# Side chains at the interface of a minibinder and a phage protein

The target is a phage protein: MARLSDLVNVNINRDSITIQGTPIPVIFTFKSFPYIEEAYGKPYHVFENDINRMLVGKNVRLGKNEIRLMNALIYAMVRSGGTHCTLAEIEGAIPLSDLPGIFQTALNIFNNQNFQKSDMDKIKTEKKN

The starting design is a 63-residue minibinder: SEVERLFRELRENRNNPKVFAGAALAAQVFLLEEEERGDGGAAELQREFNEILRAYRRARRRR

In silico complex, binder last:
């Protein structure tokens, strides 16, 4: 009776992305952080700050910085999902026609894992005017 | 087309920043590819996207 999957959605941090017609499992957990740091070249808390600024910014533009953030996220999620790859393979395997769906899926998973605690903890994350 | 779907999604989600951001990044991939190809339609698509962004910023109460 008391299986966790009967009570809550146990898949909020996982999905699949399609690369050249092949579904690739992706997951975002704490085990993803070292992969993000490998790809992004900075500590996870810097990545977290930068990607959150992108997501809530007034001008959502695709530039060099945004591409770097998204590639790091995608790489980490693919590696954490169990598929062995390099960052270069991620960058070379994804045709532009696949990127829109991949971006939306990756950000959906990331946003569901926005590690929200109590309402008291939320006060400090969005108090910038 | 895919860019038309994305523009529709952007307009429908002006009050949902999480969904808007994903669709906006995706739309810009298409715009970047159109510009590189030298298609005569890229400038018009860019102007439409910029109009969508202006409406979004207005909906977020910034002027």

All structures and all effects of substitutions described here are computed predictions, not measurements.

## Helix 2 and its neighbours on helix 3

The first mutant carries Ala26Ser on the binder's helix 2, where the alanine rests against the target's Pro100. If this substitution is made, the binder is predicted to bind less well, and the starting sequence remains the working design. The mutant cannot be placed reliably on the target. A plausible reason is that a hydroxyl is costly to bury against a nonpolar proline ring.

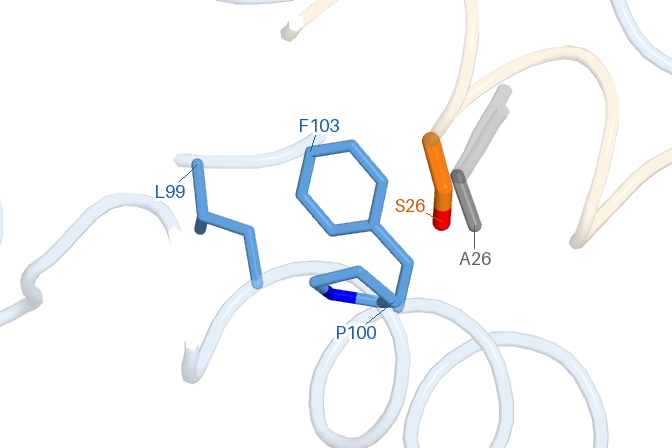
Ala26Ser, with the old side chain in gray, the new one in orange, and the target's Leu99, Pro100 and Phe103 in blue. Dashes in these pictures mark polar contacts in a single prediction; some don't hold up in repeat predictions, and the text doesn't count them.

Further along helix 2, Glu34Met replaces a glutamate that has no consistent contact with the target. Predicted affinity increases, and Met34 enters the working design. The methionine finds no consistent partner either, so contacts do not explain the gain. Removing a negative charge beside the binder's other glutamates may help indirectly.

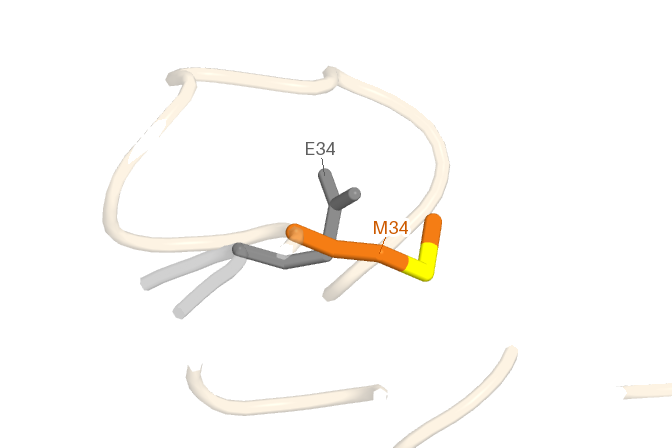
Glu34Met, with no target residue near enough to be drawn.

Gln28Lys changes a helix 2 glutamine that hydrogen-bonds to the backbone of Val60 and Leu62 in a target loop, while lying against that loop's Arg61 and Leu62. Assuming the binder acquires this lysine, the complex is expected to be far less stable, so Gln28 stays. No dependable arrangement emerges for the mutant. An amide can both donate and accept hydrogen bonds, whereas lysine only donates, and its charge may be unwelcome beside the target's Arg61.

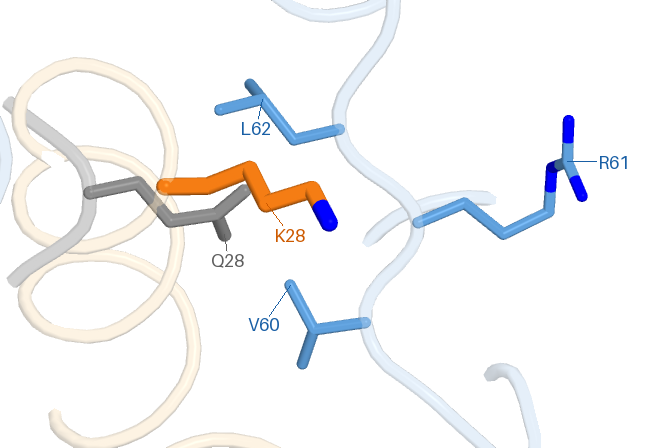
Gln28Lys beside the target's Val60, Arg61 and Leu62.

On helix 3, Leu53Val comes together with Tyr56His. The leucine grazes the target's Val60, and the tyrosine grazes its Gly57 and Val60. This mutant's predicted binding falls far below that of the working design, and neither substitution is kept. Its new contacts are uncertain. The smaller side chains might weaken the binder's own packing, but their effects cannot be separated.

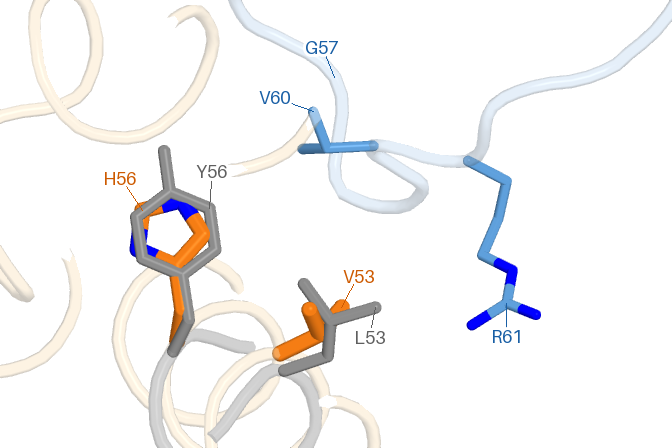
Leu53Val and Tyr56His laid onto the earlier design's pose, with the target's Gly57, Val60 and Arg61.

The next mutant pairs Ala26Ile with Leu32Ile on helix 2. In the working design, Ala26 sits against the target's Pro100 and Gln104, while Leu32 only brushes its Leu62. The pair is expected to weaken binding and is dropped. The prediction settles on no clear binding position. Isoleucine may be too bulky at position 26, and its branching near the backbone suits a helix less well at either site.

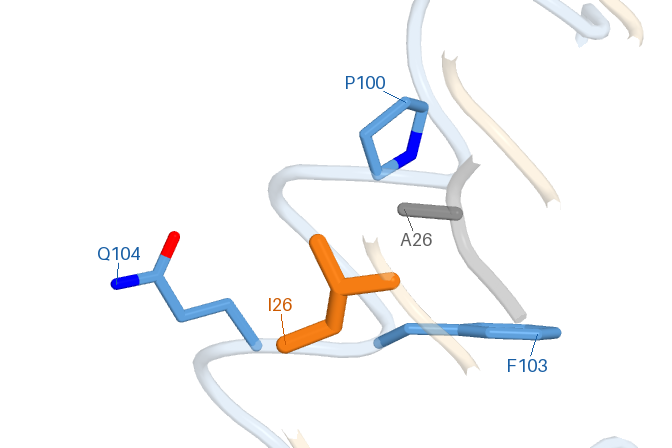
Ala26Ile with the target's Pro100, Phe103 and Gln104.

Val29Ile and Leu32Glu alter the same stretch. Val29 nestles among the target's Leu96, Leu99, Pro100 and Phe103, and Leu32 has its light contact with the target's Leu62. When the pair is modeled, the complex is greatly destabilized, so both original residues remain. There is no trustworthy placement to inspect. An extra carbon could crowd the hydrophobic patch, a carboxylate could be poorly tolerated at its edge, or both.

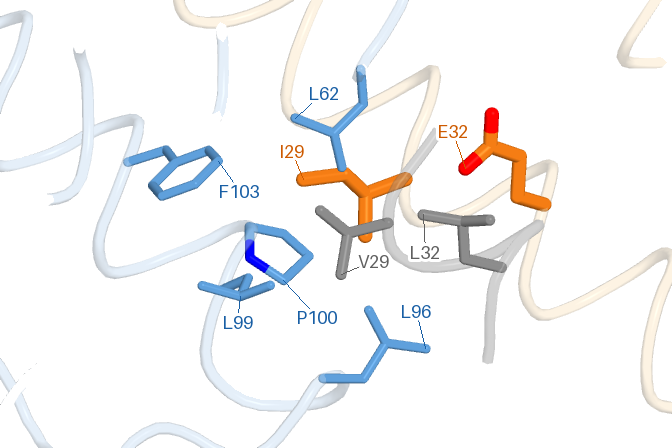
Val29Ile and Leu32Glu with the target's Leu62, Leu96, Leu99, Pro100 and Phe103.

## The target's loop and the helix around its Pro100

Phe30Met and Arg57Glu lie on different binder helices. Phe30, on helix 2, contacts the target's Pro100, and Arg57, on helix 3, lies against the target's Lys58. If both substitutions are made, the binder is predicted to bind better, and both join the working design. Met30 still meets Pro100, Glu57 rests against the target's Asn59, and the binder's Leu32 now reaches the target's Leu96. Swapping a positive charge for a negative one near a lysine plausibly helps, though neither substitution is tested alone.

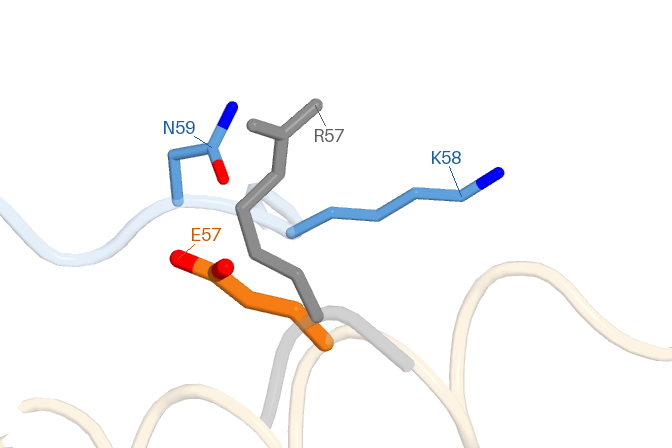
Arg57Glu beside the target's Lys58 and Asn59.

Gln28Tyr puts an aromatic ring in place of the amide that bonds to the backbone of the target's Val60 and Leu62. Computed affinity decreases relative to the working design, which keeps its glutamine. Tyr28 lies against the target's Leu62 and Gly63 without those hydrogen bonds, and the binder shifts. Its Ala24 moves from the target's Val60 to Leu62, and its Arg5 and Glu9 lose their bonds to the target's Gln104. New contacts, such as binder Leu6 with target Pro100, apparently do not compensate. Tyrosine may be too long to bond to the loop from here.

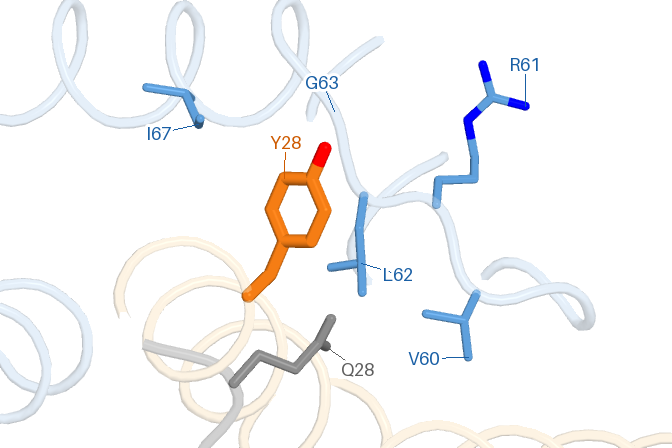
Gln28Tyr with the target's Val60, Arg61, Leu62, Gly63 and Ile67.

Val29Ile now appears alongside Glu33Arg. The valine occupies the hydrophobic patch around the target's Leu99 and Phe103, while Glu33, a helical turn away, contacts the target's Leu96 and Ser97. With both substitutions in the binder, the modeled complex is much less stable, and they are discarded. The mutant's position on the target is unresolved. Both mutants containing Ile29 fare badly, which casts suspicion on it, but the charge reversal at position 33 could also account for this result.

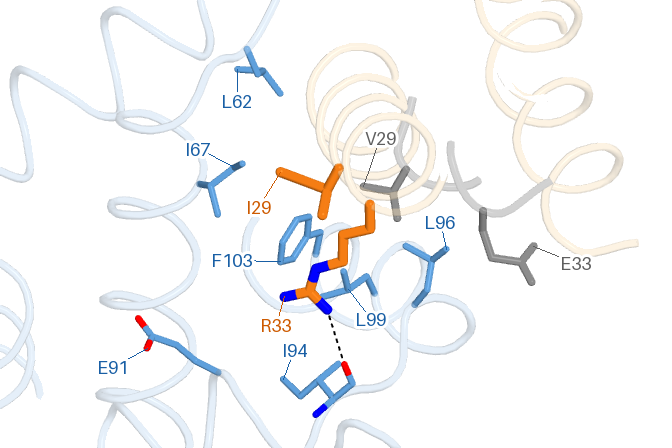
Val29Ile and Glu33Arg with target residues including Leu62, Glu91, Leu96, Leu99 and Phe103.

On helix 1, Arg5Leu replaces an arginine that hydrogen-bonds to the target's Gln104. In predicted binding, the mutant underperforms the working design by a wide margin, so Arg5 is retained. Leu5 makes no lasting contact with the target. Leucine is shorter and its side chain cannot form hydrogen bonds, so the result suggests that this polar link matters.

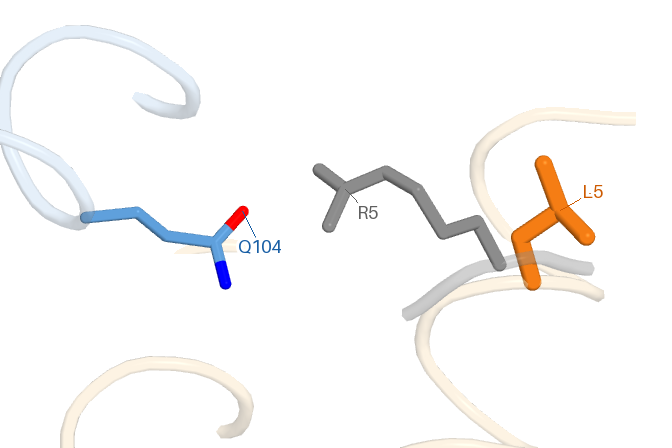
Arg5Leu and the target's Gln104.

Gln28His returns to the binder glutamine that holds the target loop through the backbone of Val60 and Leu62. The substitution is expected to improve binding, and His28 is carried forward. Histidine keeps the bond to the target's Val60 backbone and lies against its Arg61 and Leu62. Elsewhere, binder Tyr56 gains contact with target Lys58, while binder Leu25 loses contact with target Leu62. The compact ring probably combines flat packing with a well-placed hydrogen bond in a way that lysine and tyrosine cannot.

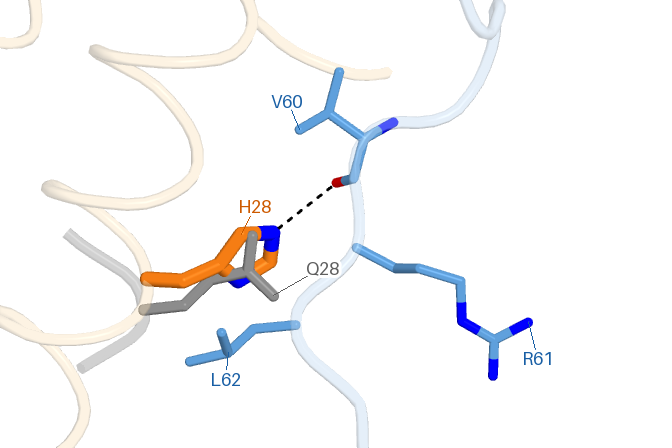
Gln28His with the target's Val60, Arg61 and Leu62.

Leu6Ile is then combined with His28Arg. Leu6, on helix 1, only skims the target's Gln104, and His28 makes the loop contacts just described. Modeling the two together strongly destabilizes the complex, and the working design is unchanged. No new contacts can be assigned with confidence. As with lysine, a long, positive side chain at position 28 may sit poorly beside the target's Arg61, although Ile6 could share the responsibility.

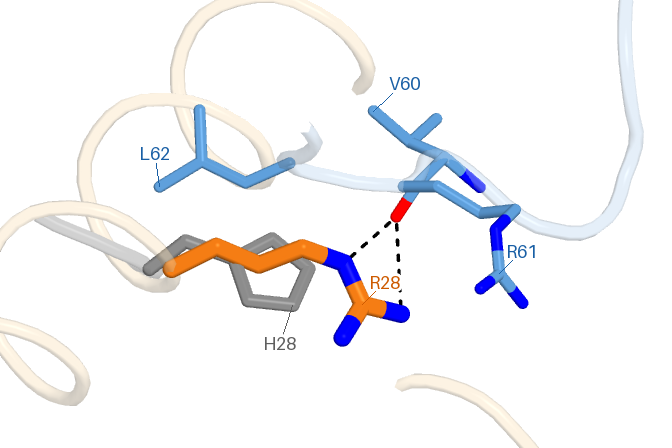
His28Arg beside the target's Val60, Arg61 and Leu62.

## The ends of helix 2 and the helix 3 flank

Gly22Ala adds a methyl group early in helix 2, where the glycine lightly touches the target's Gln104 and Leu107. If it is made, the binder is predicted to bind far worse, so Gly22 stays. The mutant has no well-defined bound position. Alanine usually stabilizes a helix better than glycine does, so the likelier problem is a lack of room, either against the target or within the binder.

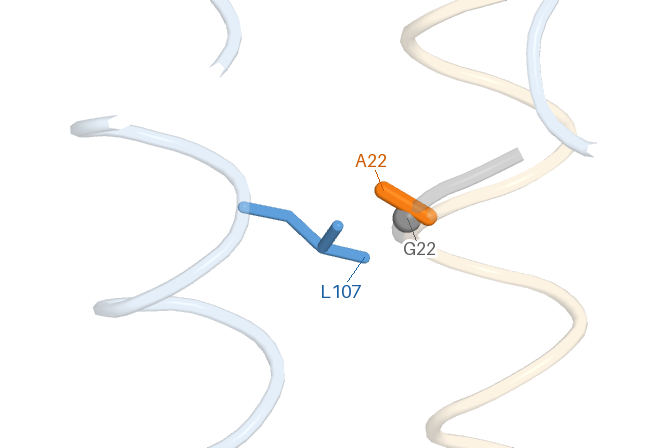
Gly22Ala and the target's Leu107.

Glu57Asp shortens the helix 3 glutamate, which in the current working design lies against the target's Lys58. Predicted affinity drops sharply, and Glu57 is kept. Asp57 scarcely reaches that lysine, and the binder's Tyr56 loses its contact with it too. Since the charge is the same, reach appears to matter, perhaps along with aspartate's weaker preference for helices.

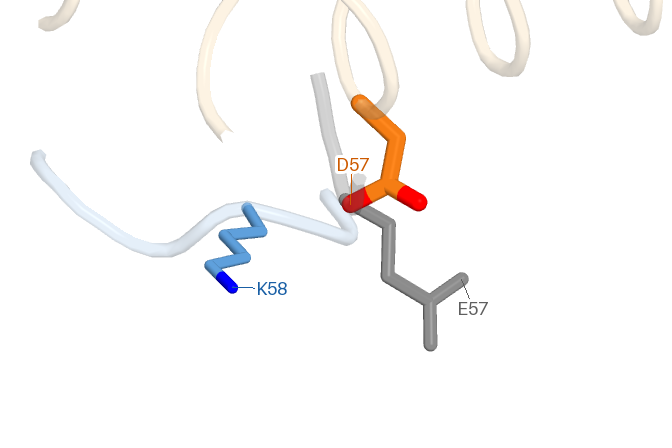
Glu57Asp and the target's Lys58.

Ala21Ile enlarges a helix 2 residue that sits against the target's Leu55 and Val60. Assuming the binder takes on this isoleucine, the complex is expected to be much less stable, so the alanine remains. Ile21 contacts the target's Met54 and Leu55, and the binder moves. Its Ala24 and Leu25 leave the target's Val60 for Leu62, and its Glu9 loses the bond to the target's Gln104. The added bulk seems to lever the helix out of place.

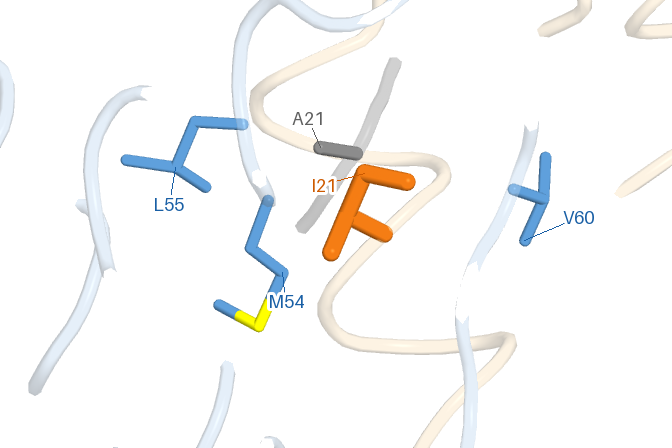
Ala21Ile with the target's Met54, Leu55 and Val60.

Ala21Trp and Val29Phe introduce aromatic rings where the alanine meets the target's Leu55 and Val60 and the valine meets its Leu96, Leu99, Pro100 and Phe103. The mutant's computed binding trails far behind the working design's, and both substitutions are left out. Trp21 spreads over the target's Met54, Leu55 and Val60 to Leu62, bonding to the Met54 backbone. Phe29 touches the target's Ile67 and Leu96 but leaves the rest of the patch. The binder shifts, gaining contacts with the target's Leu62 while its Ala24 and Leu25 lose the target's Val60. Large side chains can apparently make many contacts of their own at the expense of the overall fit.

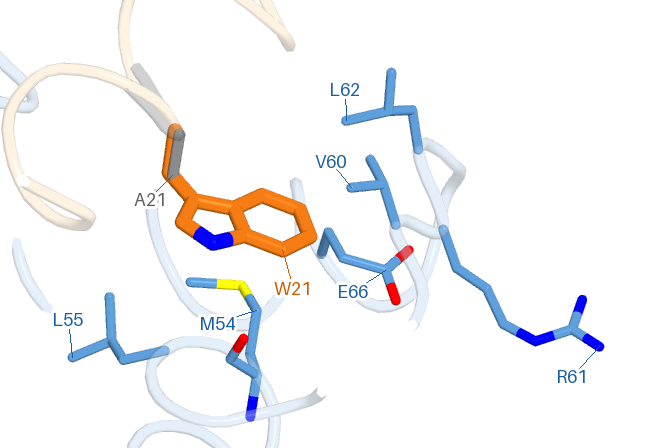
Ala21Trp, with the old binder laid onto the new pose, near the target's Met54, Leu55, Val60, Arg61, Leu62 and Glu66.

Glu33Asp on helix 2 is paired with Phe49Leu on helix 3. Glu33 lies against the target's Leu96 and Ser97, while Phe49 has no regular partner on the target. The pair is expected to improve binding, and both enter the working design. Asp33 keeps the same partners, and Leu49 still has none. The binder's Val29 gains contact with the target's Leu62, while its Met30 loses the target's Pro100. The smaller side chains may let helix 2 settle more comfortably, but neither can be credited alone.

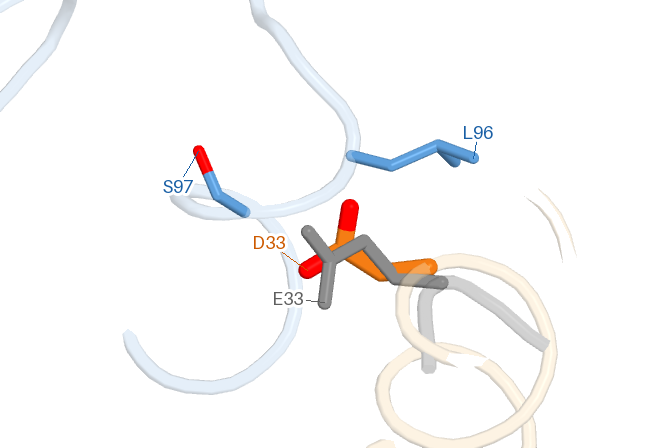
Glu33Asp beside the target's Leu96 and Ser97.

## The whole interface

The best design overall carries Gln28His, Phe30Met, Glu33Asp, Glu34Met, Phe49Leu and Arg57Glu. It is predicted to bind far better than the starting design, and its interface is modeled with confidence.

Its sequence is: SEVERLFRELRENRNNPKVFAGAALAAHVMLLDMEERGDGGAAELQRELNEILRAYERARRRR

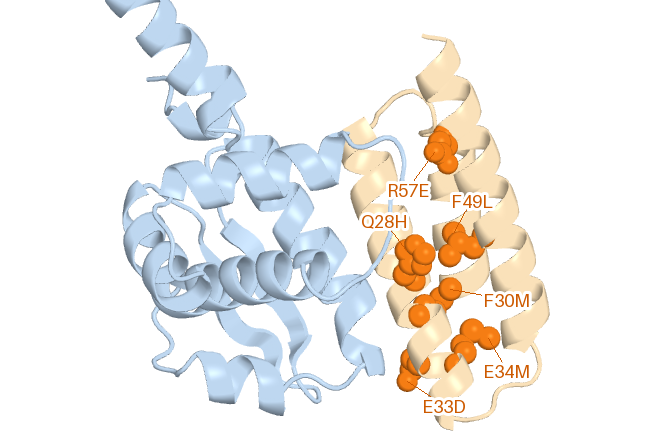
The final complex, with the target in pale blue, the binder in pale orange, and side chains that differ from the start as orange spheres.

The predictions favor a binder whose helix 2 offers a close-fitting, largely nonpolar face. Ala21, Ala24 and Leu25 together cover the target's Met54, Leu55 and Val60, while Ala26 and Val29 meet the patch around the target's Pro100 and Phe103. Small residues are preferred at binder positions 21 and 22, and alanine is preferred to serine at 26. Valine appears to suit position 29, although larger residues there are tried only in pairs. At position 28, histidine does best of those tried, followed by glutamine, and both hydrogen-bond to the backbone of the target loop.

Around this face, the predictions favor polar side chains with suitable reach. The binder's Arg5 and Glu9 bond to the target's Gln104, its Glu57 meets the target's Lys58, and its Arg60 bonds to the backbone of the target's Val56 and Gly57. Along helix 2, Lys18 rests on the target's Val56 and Asn111, and Asp33 on the target's Leu96 and Ser97. The changes to avoid in the binder, as modeled, are added bulk at 21 or 22, tyrosine or a long, positive side chain at 28, a shorter acid at 57, and loss of the hydrogen-bonding side chain at 5.